# Side-chain swaps in an antibody Fv against an MGMT family protein

The target is an MGMT family protein from Brooklawnia cerclae.

Target sequence: MLTMDDLVSRVRTAVSAIPTGTIATYGDVAELVGCHARQVGRIMAAEGADLPWWRVTNVRGELPAHLLPAARARWDDEGIPFVPDAPGARIASCRADPSAWVARLPREFPTGG

Starting Fv, numbered sequentially along each chain: VH: EVKLLESGPGLVQPSQTLSLTCTVSGFSLTDYGVSWVRQPPGKGLEWIAAIDHDGDKYYNSALKSRLSINRDTSKSQVFLKMNSLQTEDTAIYFCTRLSRLKQLGYWGPGTMVTVSS VL: DIQMTQSPPSLSASLGDKVTITCQASQDIELYLAWYQQKPGKAPRQLIRYAFLLNLGTPSRFSGSGSGRDFSFSISNVASEDIASYYCLQSKKLFTFGAGTKLEIK

Modelled complex:
Amino acid sequence: MLTMDDLVSRVRTAVSAIPTGTIATYGDVAELVGCHARQVGRIMAAEGADLPWWRVTNVRGELPAHLLPAARARWDDEGIPFVPDAPGARIASCRADPSAWVARLPREFPTGG
Amino acid sequence: EVKLLESGPGLVQPSQTLSLTCTVSGFSLTDYGVSWVRQPPGKGLEWIAAIDHDGDKYYNSALKSRLSINRDTSKSQVFLKMNSLQTEDTAIYFCTRLSRLKQLGYWGPGTMVTVSS
Amino acid sequence: DIQMTQSPPSLSASLGDKVTITCQASQDIELYLAWYQQKPGKAPRQLIRYAFLLNLGTPSRFSGSGSGRDFSFSISNVASEDIASYYCLQSKKLFTFGAGTKLEIK
């Protein structure tokens, strides 16, 4: 069973490991970490400001509207494709490859503090 | 809670078409796919077909000419058909959830299909 | 198509032993390999994904390693509840199971 601190630590580790120029969904992170997509969303909202949050979207590649100006700048910097007026990135073109992503993880998820 | 449940005819005759249904709950077929895996009595596991969250279809190359997979997302059902059944197709048939990360992590209990004259 | 060669086909162990099962892929599958446990009359249970990541609920005595073409799965401190068949699965290109390994306790 994961404590909340362990879960936060796992999510932070998984999100930080998303390869530059790629996007994972909240569900992708949840599956990797062993939790529910809603838990990932809550953790990102509460503690995700120092993470590459623009690399974590819903299944359609979308982020909340208030984040889109900053996200588009980050997407442009990383070569993540998006349509300027669209609410999200073109996730089908840049979905994180699971093998490349997992290869960047430590052999064990860290425990929380 | 994620659940998958297979249903099918149990006993079928050679040359007939097998029709199997996987009914799912606890997730949407637009978020996750379904894969079919079979196991002949006393033998190992064999992957046979999948339909992903986008509705794209994948088949085991050795069986492809006899297989058809479809879904009805509004009914939370996935359907597998296999033509030209032979006794070698006797197996337990499992459906399993296919994640976007290509994981088969949730499984139904399986349904036995016996192909016999 | 990718072939998976799993060894050994059967294993006999004493309680408390460490056992190791291997899978070799016919081509590079990176980390796209999972390990499954199947007890008689039951559906398979995924224990390990991406060669080394333990699923939640998988006891820490289970471990996996390898990448590319050569993979190992180990059970340390084998318990009676570990009597099962074990399968690897590659998911780099479609899906291919290994032939399986039947574990028995002496």
């Amino acid at each position: 069973m994961l404590t909340m601190d362990d879960l936060v630590s796992r999510v932070r580790t998984a999100v930080s490991a998303i390869p530059t120029g790629t996007i994972a969904t909240y569900g992708d992170v949840a599956e990797l970490v062993g939790c529910h997509a809603r838990q990932v969303g809550r953790i990102m909202a509460a503690e995700g400001a120092d993470l590459p949050w623009w690399r974590v979207t819903n299944v359609r590649g979308e982020l909340p509207a208030h984040l889109l100006p900053a996200a588009r700048a980050r997407w442009d910097d990383e070569g993540i494709p998006f349509v300027p007026d669209a609410p999200g990135a073109r996730i089908a073109s840049c979905r994180a490859d699971p093998s490349a992503w997992v290869a960047r993880l430590p052999r064990e998820f860290p425990t929380g503090g | 809670e994620v659940k998958l449940l297979e249903s099918g005819p149990g006993l079928v005759q050679p040359s007939q078409t097998l029709s199997l249904t996987c009914t799912v709950s606890g997730f949407s077929l637009t978020d996750y796919g379904v894969s079919w895996v079979r196991q002949p009595p006393g033998k190992g596991l064999e992957w046979i077909a999948a339909i992903d969250h986008d509705g794209d279809k994948y088949y085991n190359s050795a069986l492809k000419s006899r297989l058809s997979i479809n879904r009805d997302t509004s009914k939370s059902q996935v359907f597998l058909k296999m033509n030209s059944l032979q006794t070698e197709d006797t197996a337990i048939y499992f459906c399993t959830r296919l994640s976007r990360l290509k994981q088969l992590g949730y499984w139904g209990p399986g349904t036995m299909v016996t192909v016999s004259s | 198509d990718i072939q998976m060669t799993q060894s050994p086909p059967s294993l006999s162990a004493s309680l408390g032993d460490k056992v190791t099962i291997t899978c070799q892929a016919s081509q590079d599958i990176e980390l796209y390999l999972a390990w499954y446990q199947q007890k008689p009359g039951k559906a398979p249970r995924q224990l390990i994904r991406y060669a080394f990541l333990l699923n939640l609920g998988t006891p820490s005595r289970f471990s996996g390693s390898g990448s590319g073409r050569d993979f190992s799965f180990s059970i340390s401190n084998v318990a009676s509840e570990d009597i099962a068949s074990y399968y690897c699965l590659q998911s780099k290109k479609l899906f291919t199971f290994g032939a399986g390994t039947k574990l028995e306790i002496k």

All structures and binding effects here are computed predictions, and experiments might show something different.

## VL CDR1 and VH CDR3

Round 1 tests VL Tyr32Leu, replacing a tyrosine that hydrogen-bonds to target Asp97 and rests against Pro98 and Ser99. Applied to the starting design, the swap is predicted to strongly disfavor binding. The variant has no reliable bound structure. Leucine lacks both the hydroxyl and the flat ring, and either loss could matter.

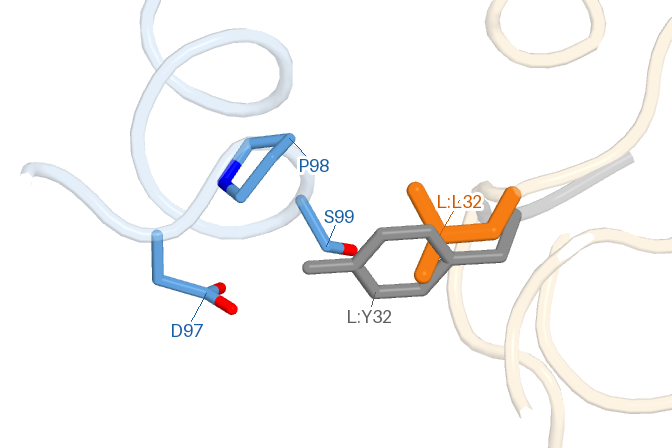
VL Tyr32Leu beside target Asp97, Pro98 and Ser99, with the old side chain gray, the new one orange and target residues blue. Dashes in these pictures mark polar contacts in a single prediction; the text goes by what most predictions agree on, which may be fewer bonds.

Round 2 makes VH Leu101Ala, where leucine lies against target Asp28, Glu31 and Pro98. We expect weaker binding than for the current lead, still the starting design. Alanine's contacts cannot be assigned with confidence, but a methyl group probably leaves much of this space empty.

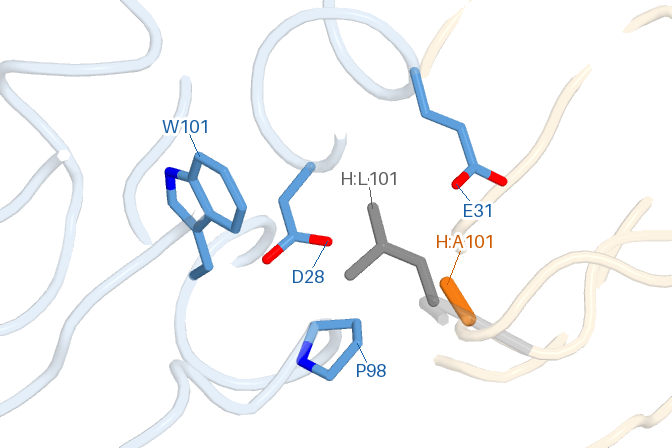
VH Leu101Ala with target Asp28, Glu31, Pro98 and Trp101.

Round 3 tries VH Leu101Ile at the same contact with target Asp28, Glu31 and Pro98. Predicted affinity comes out far behind the current lead's. No dependable pose emerges. Isoleucine matches leucine in size and hydrophobicity, so its branching next to the backbone may be what fits poorly.

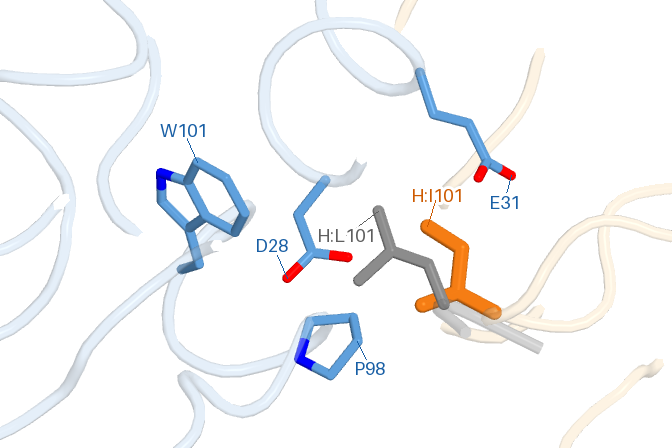
VH Leu101Ile with target Asp28, Glu31, Pro98 and Trp101.

In round 4, VL Tyr32Arg replaces the tyrosine that meets target Asp97, Pro98 and Ser99. The swap heavily disfavors modelled binding, and the variant's placement is uncertain. Arginine could in principle pair with the aspartate, but positive charge apparently cannot stand in for the ring and its hydroxyl.

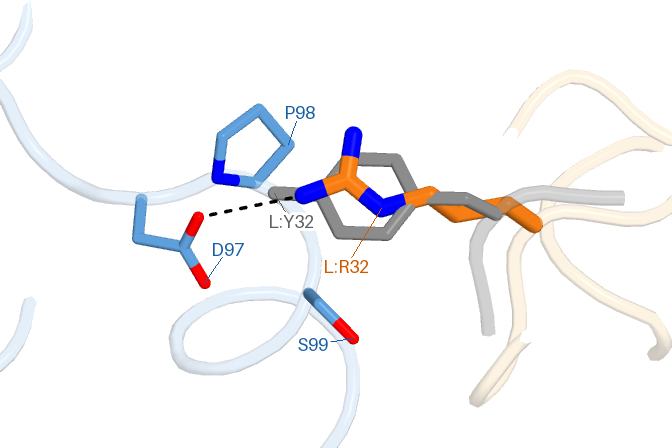
VL Tyr32Arg with target Asp97, Pro98 and Ser99.

## VL CDR2

Round 5 introduces VL Leu56Asn at a nonpolar contact with target Leu2. We expect binding on par with the current lead's, and the swap is not kept. Asparagine hydrogen-bonds to target Arg10 and the backbone of Gly34. These bonds may only repay the lost packing and the cost of stripping water from polar groups.

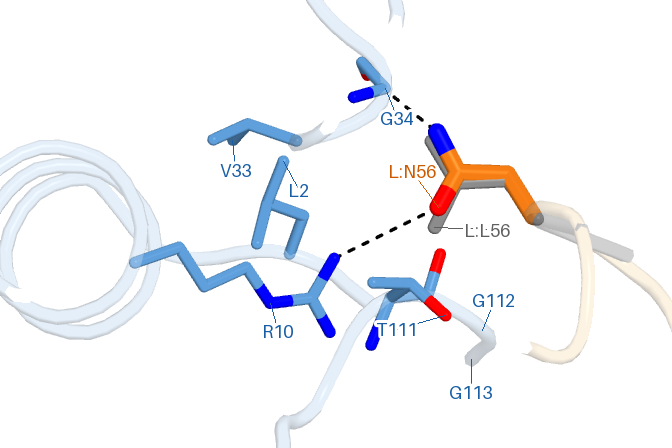
VL Leu56Asn with target residues including Leu2, Arg10, Val33 and Gly34.

## Contacts around target Arg95 to Ser99

Round 6 makes VH Leu101Ser, removing the leucine that touches target Asp28, Glu31 and Pro98. Computed affinity falls far behind the current lead's, with no trustworthy pose to inspect. A small polar side chain probably supplies too little nonpolar surface here, even with acidic neighbors available for hydrogen bonding.

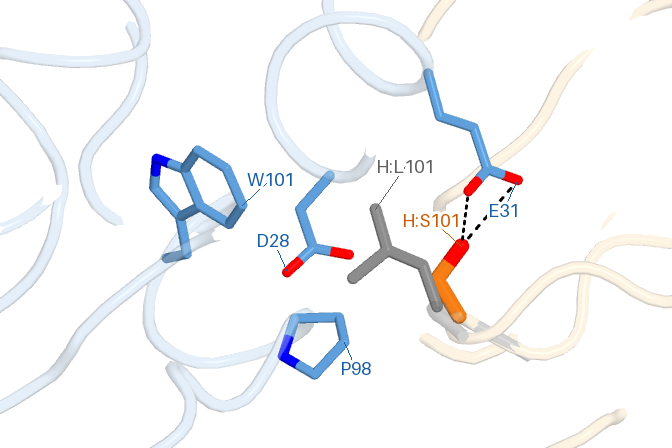
VH Leu101Ser with target Asp28, Glu31, Pro98 and Trp101.

Round 7 tests VL Glu30Asn. The glutamate touches and hydrogen-bonds to target Ser99, while sitting near the like charge of target Asp97. The swap is predicted to strongly disfavor binding, and the new contacts are unresolved. Asparagine removes the possible repulsion but is a carbon shorter, so it may fail to reach the serine.

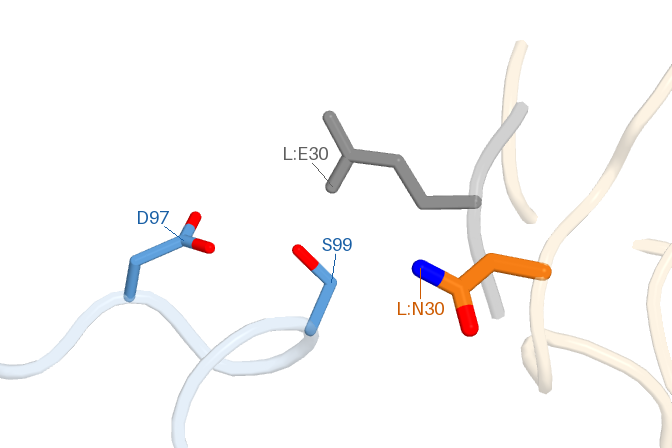
VL Glu30Asn with target Asp97 and Ser99.

In round 8, VH Arg100Tyr replaces an arginine that lies against target Val59 and Arg95, close to the latter's positive charge. We expect much stronger binding than the current lead's, and this variant becomes the lead. Tyrosine hydrogen-bonds to the backbone of target Arg95 and Ala96 and packs against Arg95 and Pro98. The gain plausibly combines relief of repulsion with a ring and hydroxyl that suit this loop.

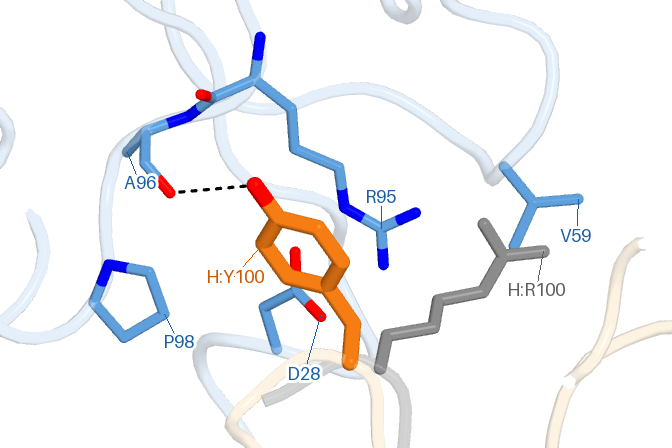
VH Arg100Tyr with target Val59, Arg95, Ala96 and Pro98.

## The patches at target Val102 and Glu31

Round 9 makes VL Phe52Met, where the phenyl ring contacts target Val102 and Arg107. Set against the current lead, predicted affinity comes out far behind. Methionine retains only the Arg107 contact. Elsewhere, VL Leu53 gains target Phe109, but VL Arg49 nears the like charge of target Arg10, and VH Tyr100 loses its bond to the target Arg95 backbone. The rigid ring may help seat the wider interface.

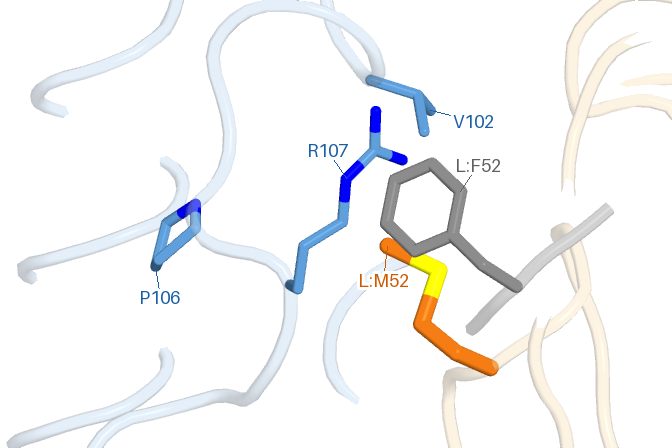
VL Phe52Met with target Val102, Pro106 and Arg107.

Round 10 tests VH Gln103Thr, at a glutamine that rests against target Glu31. Applied to the current lead, the swap favors modelled binding and is carried forward with VH Tyr100. Threonine hydrogen-bonds to the glutamate. Its short side chain probably presents a hydroxyl to the carboxylate with little flexibility to give up.

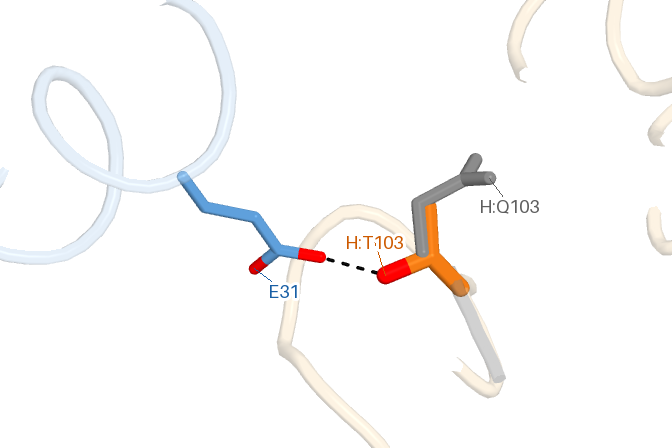
VH Gln103Thr with target Glu31.

## Contacts around target Pro98 and Ser99

Round 11 tries VL Glu30Gln, replacing the glutamate that bonds to target Ser99 near Asp97. Expected binding is level with the current lead's, so glutamate stays. Glutamine still touches the serine but loses both the hydrogen bond and the charge conflict, changes that may cancel. Comparison with asparagine, though tested on an earlier lead, suggests that length matters more here than charge.

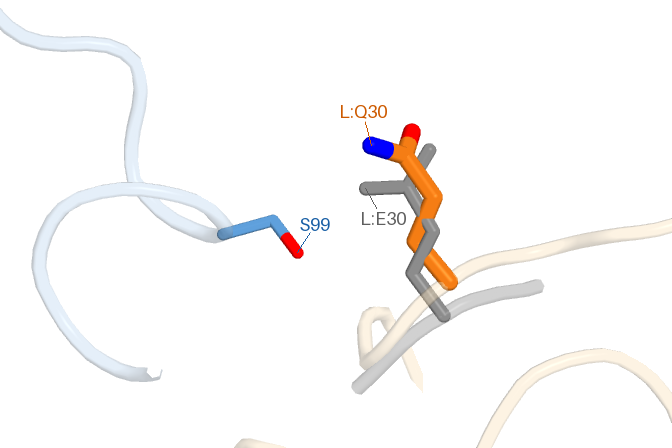
VL Glu30Gln with target Ser99.

In round 12, VH Tyr100Arg restores the original residue in place of the tyrosine that engages target Arg95, Ala96 and Pro98. Computed affinity drops far behind the current lead's. Arginine again touches target Val59 and Arg95, with like charges close together and no backbone bonds. This supports the reading of round 8, now with VH Thr103 present.

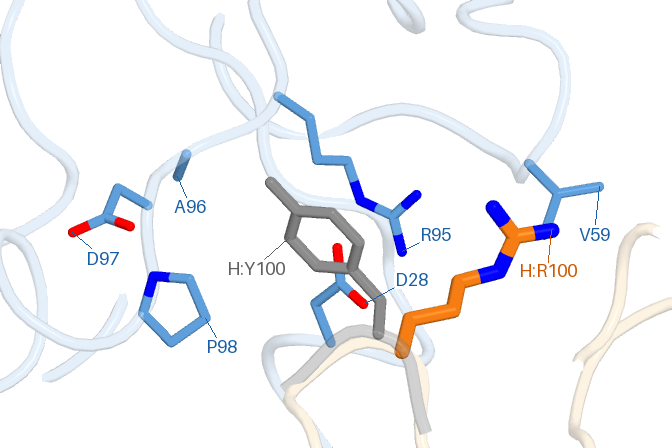
VH Tyr100Arg with target Val59, Arg95, Ala96 and Pro98.

Round 13 makes VH Leu101Met. In the current lead, this leucine contacts target Asp28, Glu31, Leu32, Pro98 and Trp101. The swap is predicted to favor binding and joins the lead. Methionine touches the same residues, so the contacts alone do not explain the gain. Its flexible, unbranched chain may fit the site more closely, consistent with the poorer predictions for isoleucine and the small residues.

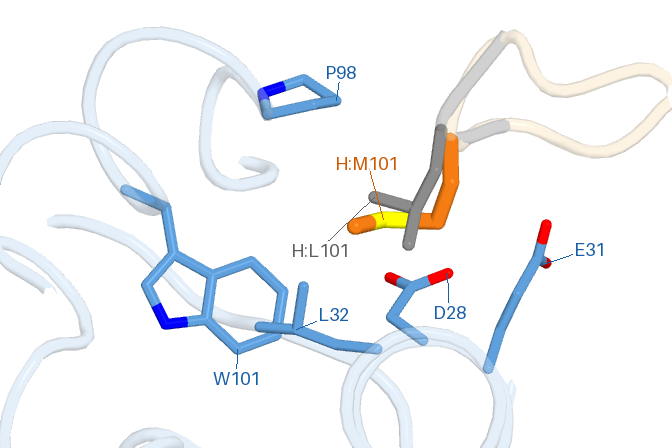
VH Leu101Met with target Asp28, Glu31, Leu32, Pro98 and Trp101.

Round 14 tests VH Tyr100Gln, at the tyrosine that bonds to the backbone of target Arg95 and Ala96 and lies on Arg95 and Pro98. We expect much weaker binding than the current lead's. Glutamine touches and hydrogen-bonds to target Arg95, but the backbone bonds and proline contact disappear, as does the bond from VH Ser99 to target Glu31. Simply avoiding positive charge therefore seems insufficient, and tyrosine's shape probably contributes.

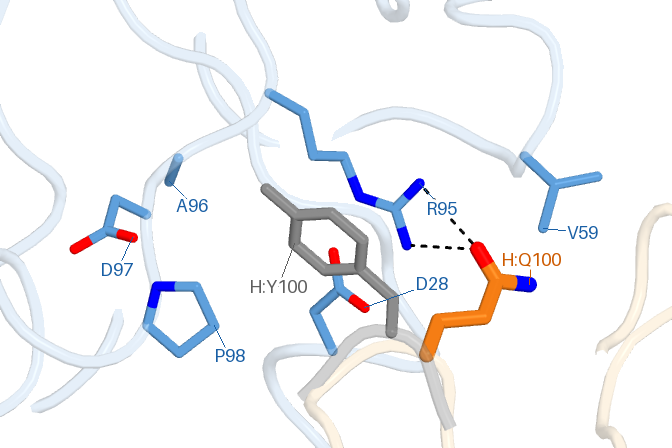
VH Tyr100Gln with target Arg95, Ala96, Asp97 and Pro98.

## VL CDR2 and VH CDR1

Round 15 introduces VL Tyr50Arg, where the ring covers target Pro98 and Val102. Predicted affinity trails the current lead's by a wide margin. The Fv shifts on the target, with arginine contacting target Leu105 and bonding to the Pro106 backbone. VH Ser99 and Tyr100 lose their bonds to target Glu31 and Arg95, respectively. A charged side chain likely suits the original nonpolar patch poorly, and its new contacts do not appear to compensate.

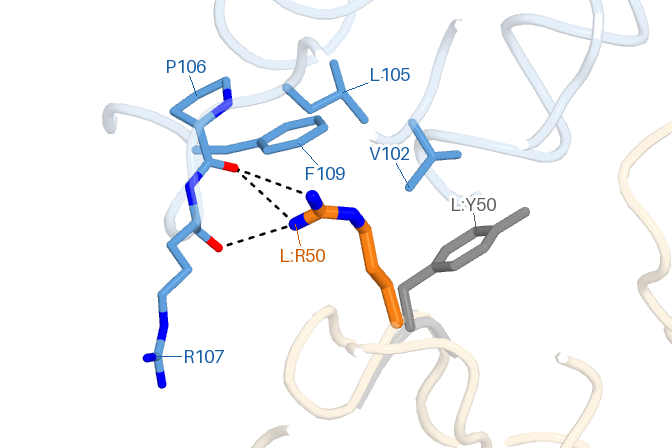
VL Tyr50Arg, with the old binder overlaid on the new pose, beside target Val102, Leu105, Pro106, Arg107 and Phe109.

In round 16, VL Phe52Glu replaces the ring lying against target Val102 and Arg107. The swap strongly disfavors computed binding. Despite its opposite charge, glutamate only grazes the arginine and loses the valine, while VH Tyr100 again loses its bond to the target Arg95 backbone. Together with round 9, this suggests that the site rewards a broad aromatic surface.

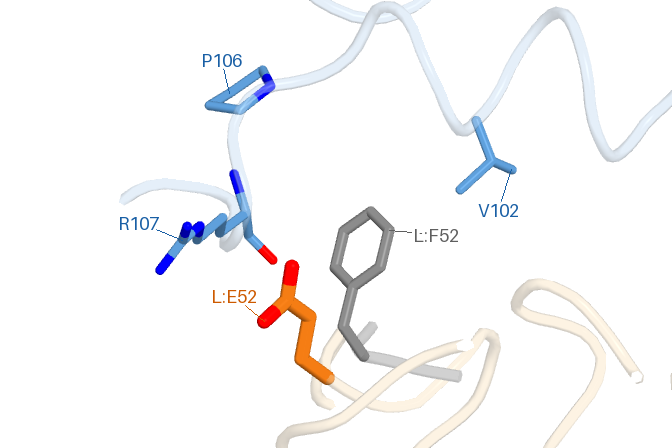
VL Phe52Glu with target Val102, Pro106 and Arg107.

Round 17 makes VH Tyr32Pro, at a tyrosine in only glancing contact with target Gly27 and Glu31. We expect binding on par with the current lead's, and the swap is not adopted. Proline makes no consistent target contact, suggesting that this position contributes little. VH Arg97 gains a salt bridge to target Glu31, but that bridge also appears in rounds 14 to 16, so it does not by itself signal improvement.

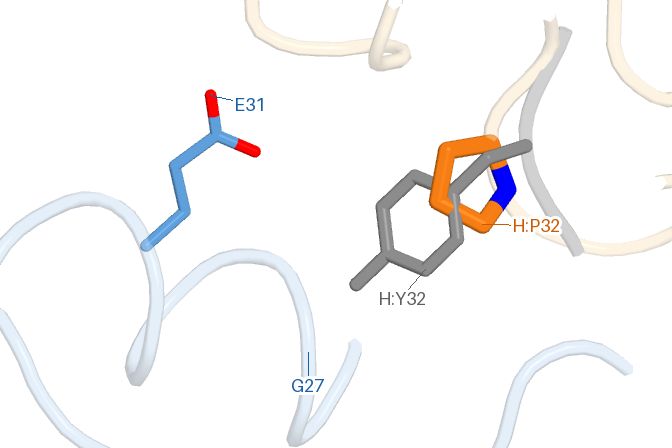
VH Tyr32Pro with target Gly27 and Glu31.

## The whole interface

The best design carries VH Arg100Tyr/Leu101Met/Gln103Thr with VL unchanged, and is predicted to bind much more strongly than the starting Fv.

Final sequence: VH: EVKLLESGPGLVQPSQTLSLTCTVSGFSLTDYGVSWVRQPPGKGLEWIAAIDHDGDKYYNSALKSRLSINRDTSKSQVFLKMNSLQTEDTAIYFCTRLSYMKTLGYWGPGTMVTVSS VL: DIQMTQSPPSLSASLGDKVTITCQASQDIELYLAWYQQKPGKAPRQLIRYAFLLNLGTPSRFSGSGSGRDFSFSISNVASEDIASYYCLQSKKLFTFGAGTKLEIK

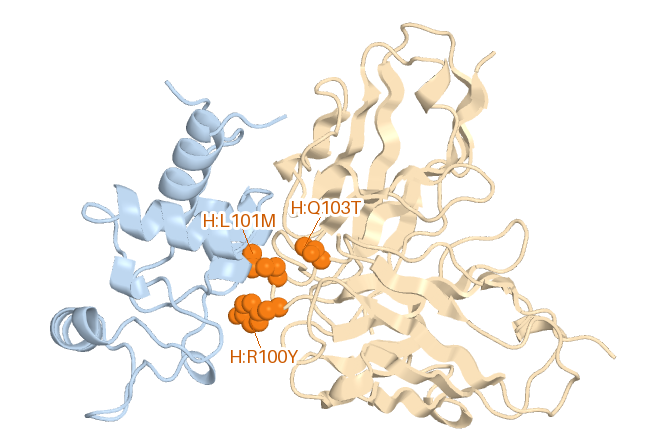
The final complex, with the target pale blue, the binder pale orange and side chains that differ from the start as orange spheres.

The predictions favor a binder that surrounds target Pro98 and Val102 with aromatic and other nonpolar side chains, supported by nearby hydrogen bonds. In VH CDR3, they favor tyrosine at 100 to engage the backbone of target Arg95 and Ala96, methionine at 101 to fill the space beside target Leu32, Pro98 and Trp101, and threonine at 103 to join VH Ser99 in bonding to target Glu31.

In VL, they favor keeping the rings of Tyr32, Tyr50 and Phe52, since every replacement tried there carries a large predicted cost. VL position 30 appears to need the reach of glutamate or glutamine, while VL 56 and VH 32 each tolerate the one swap tested.

The predictions argue against arginine or glutamine at VH 100, small or beta-branched residues at VH 101, and a shorter side chain at VL 30. They also argue against trading a well-packed ring for a charge, even when an opposite charge lies close by on the target.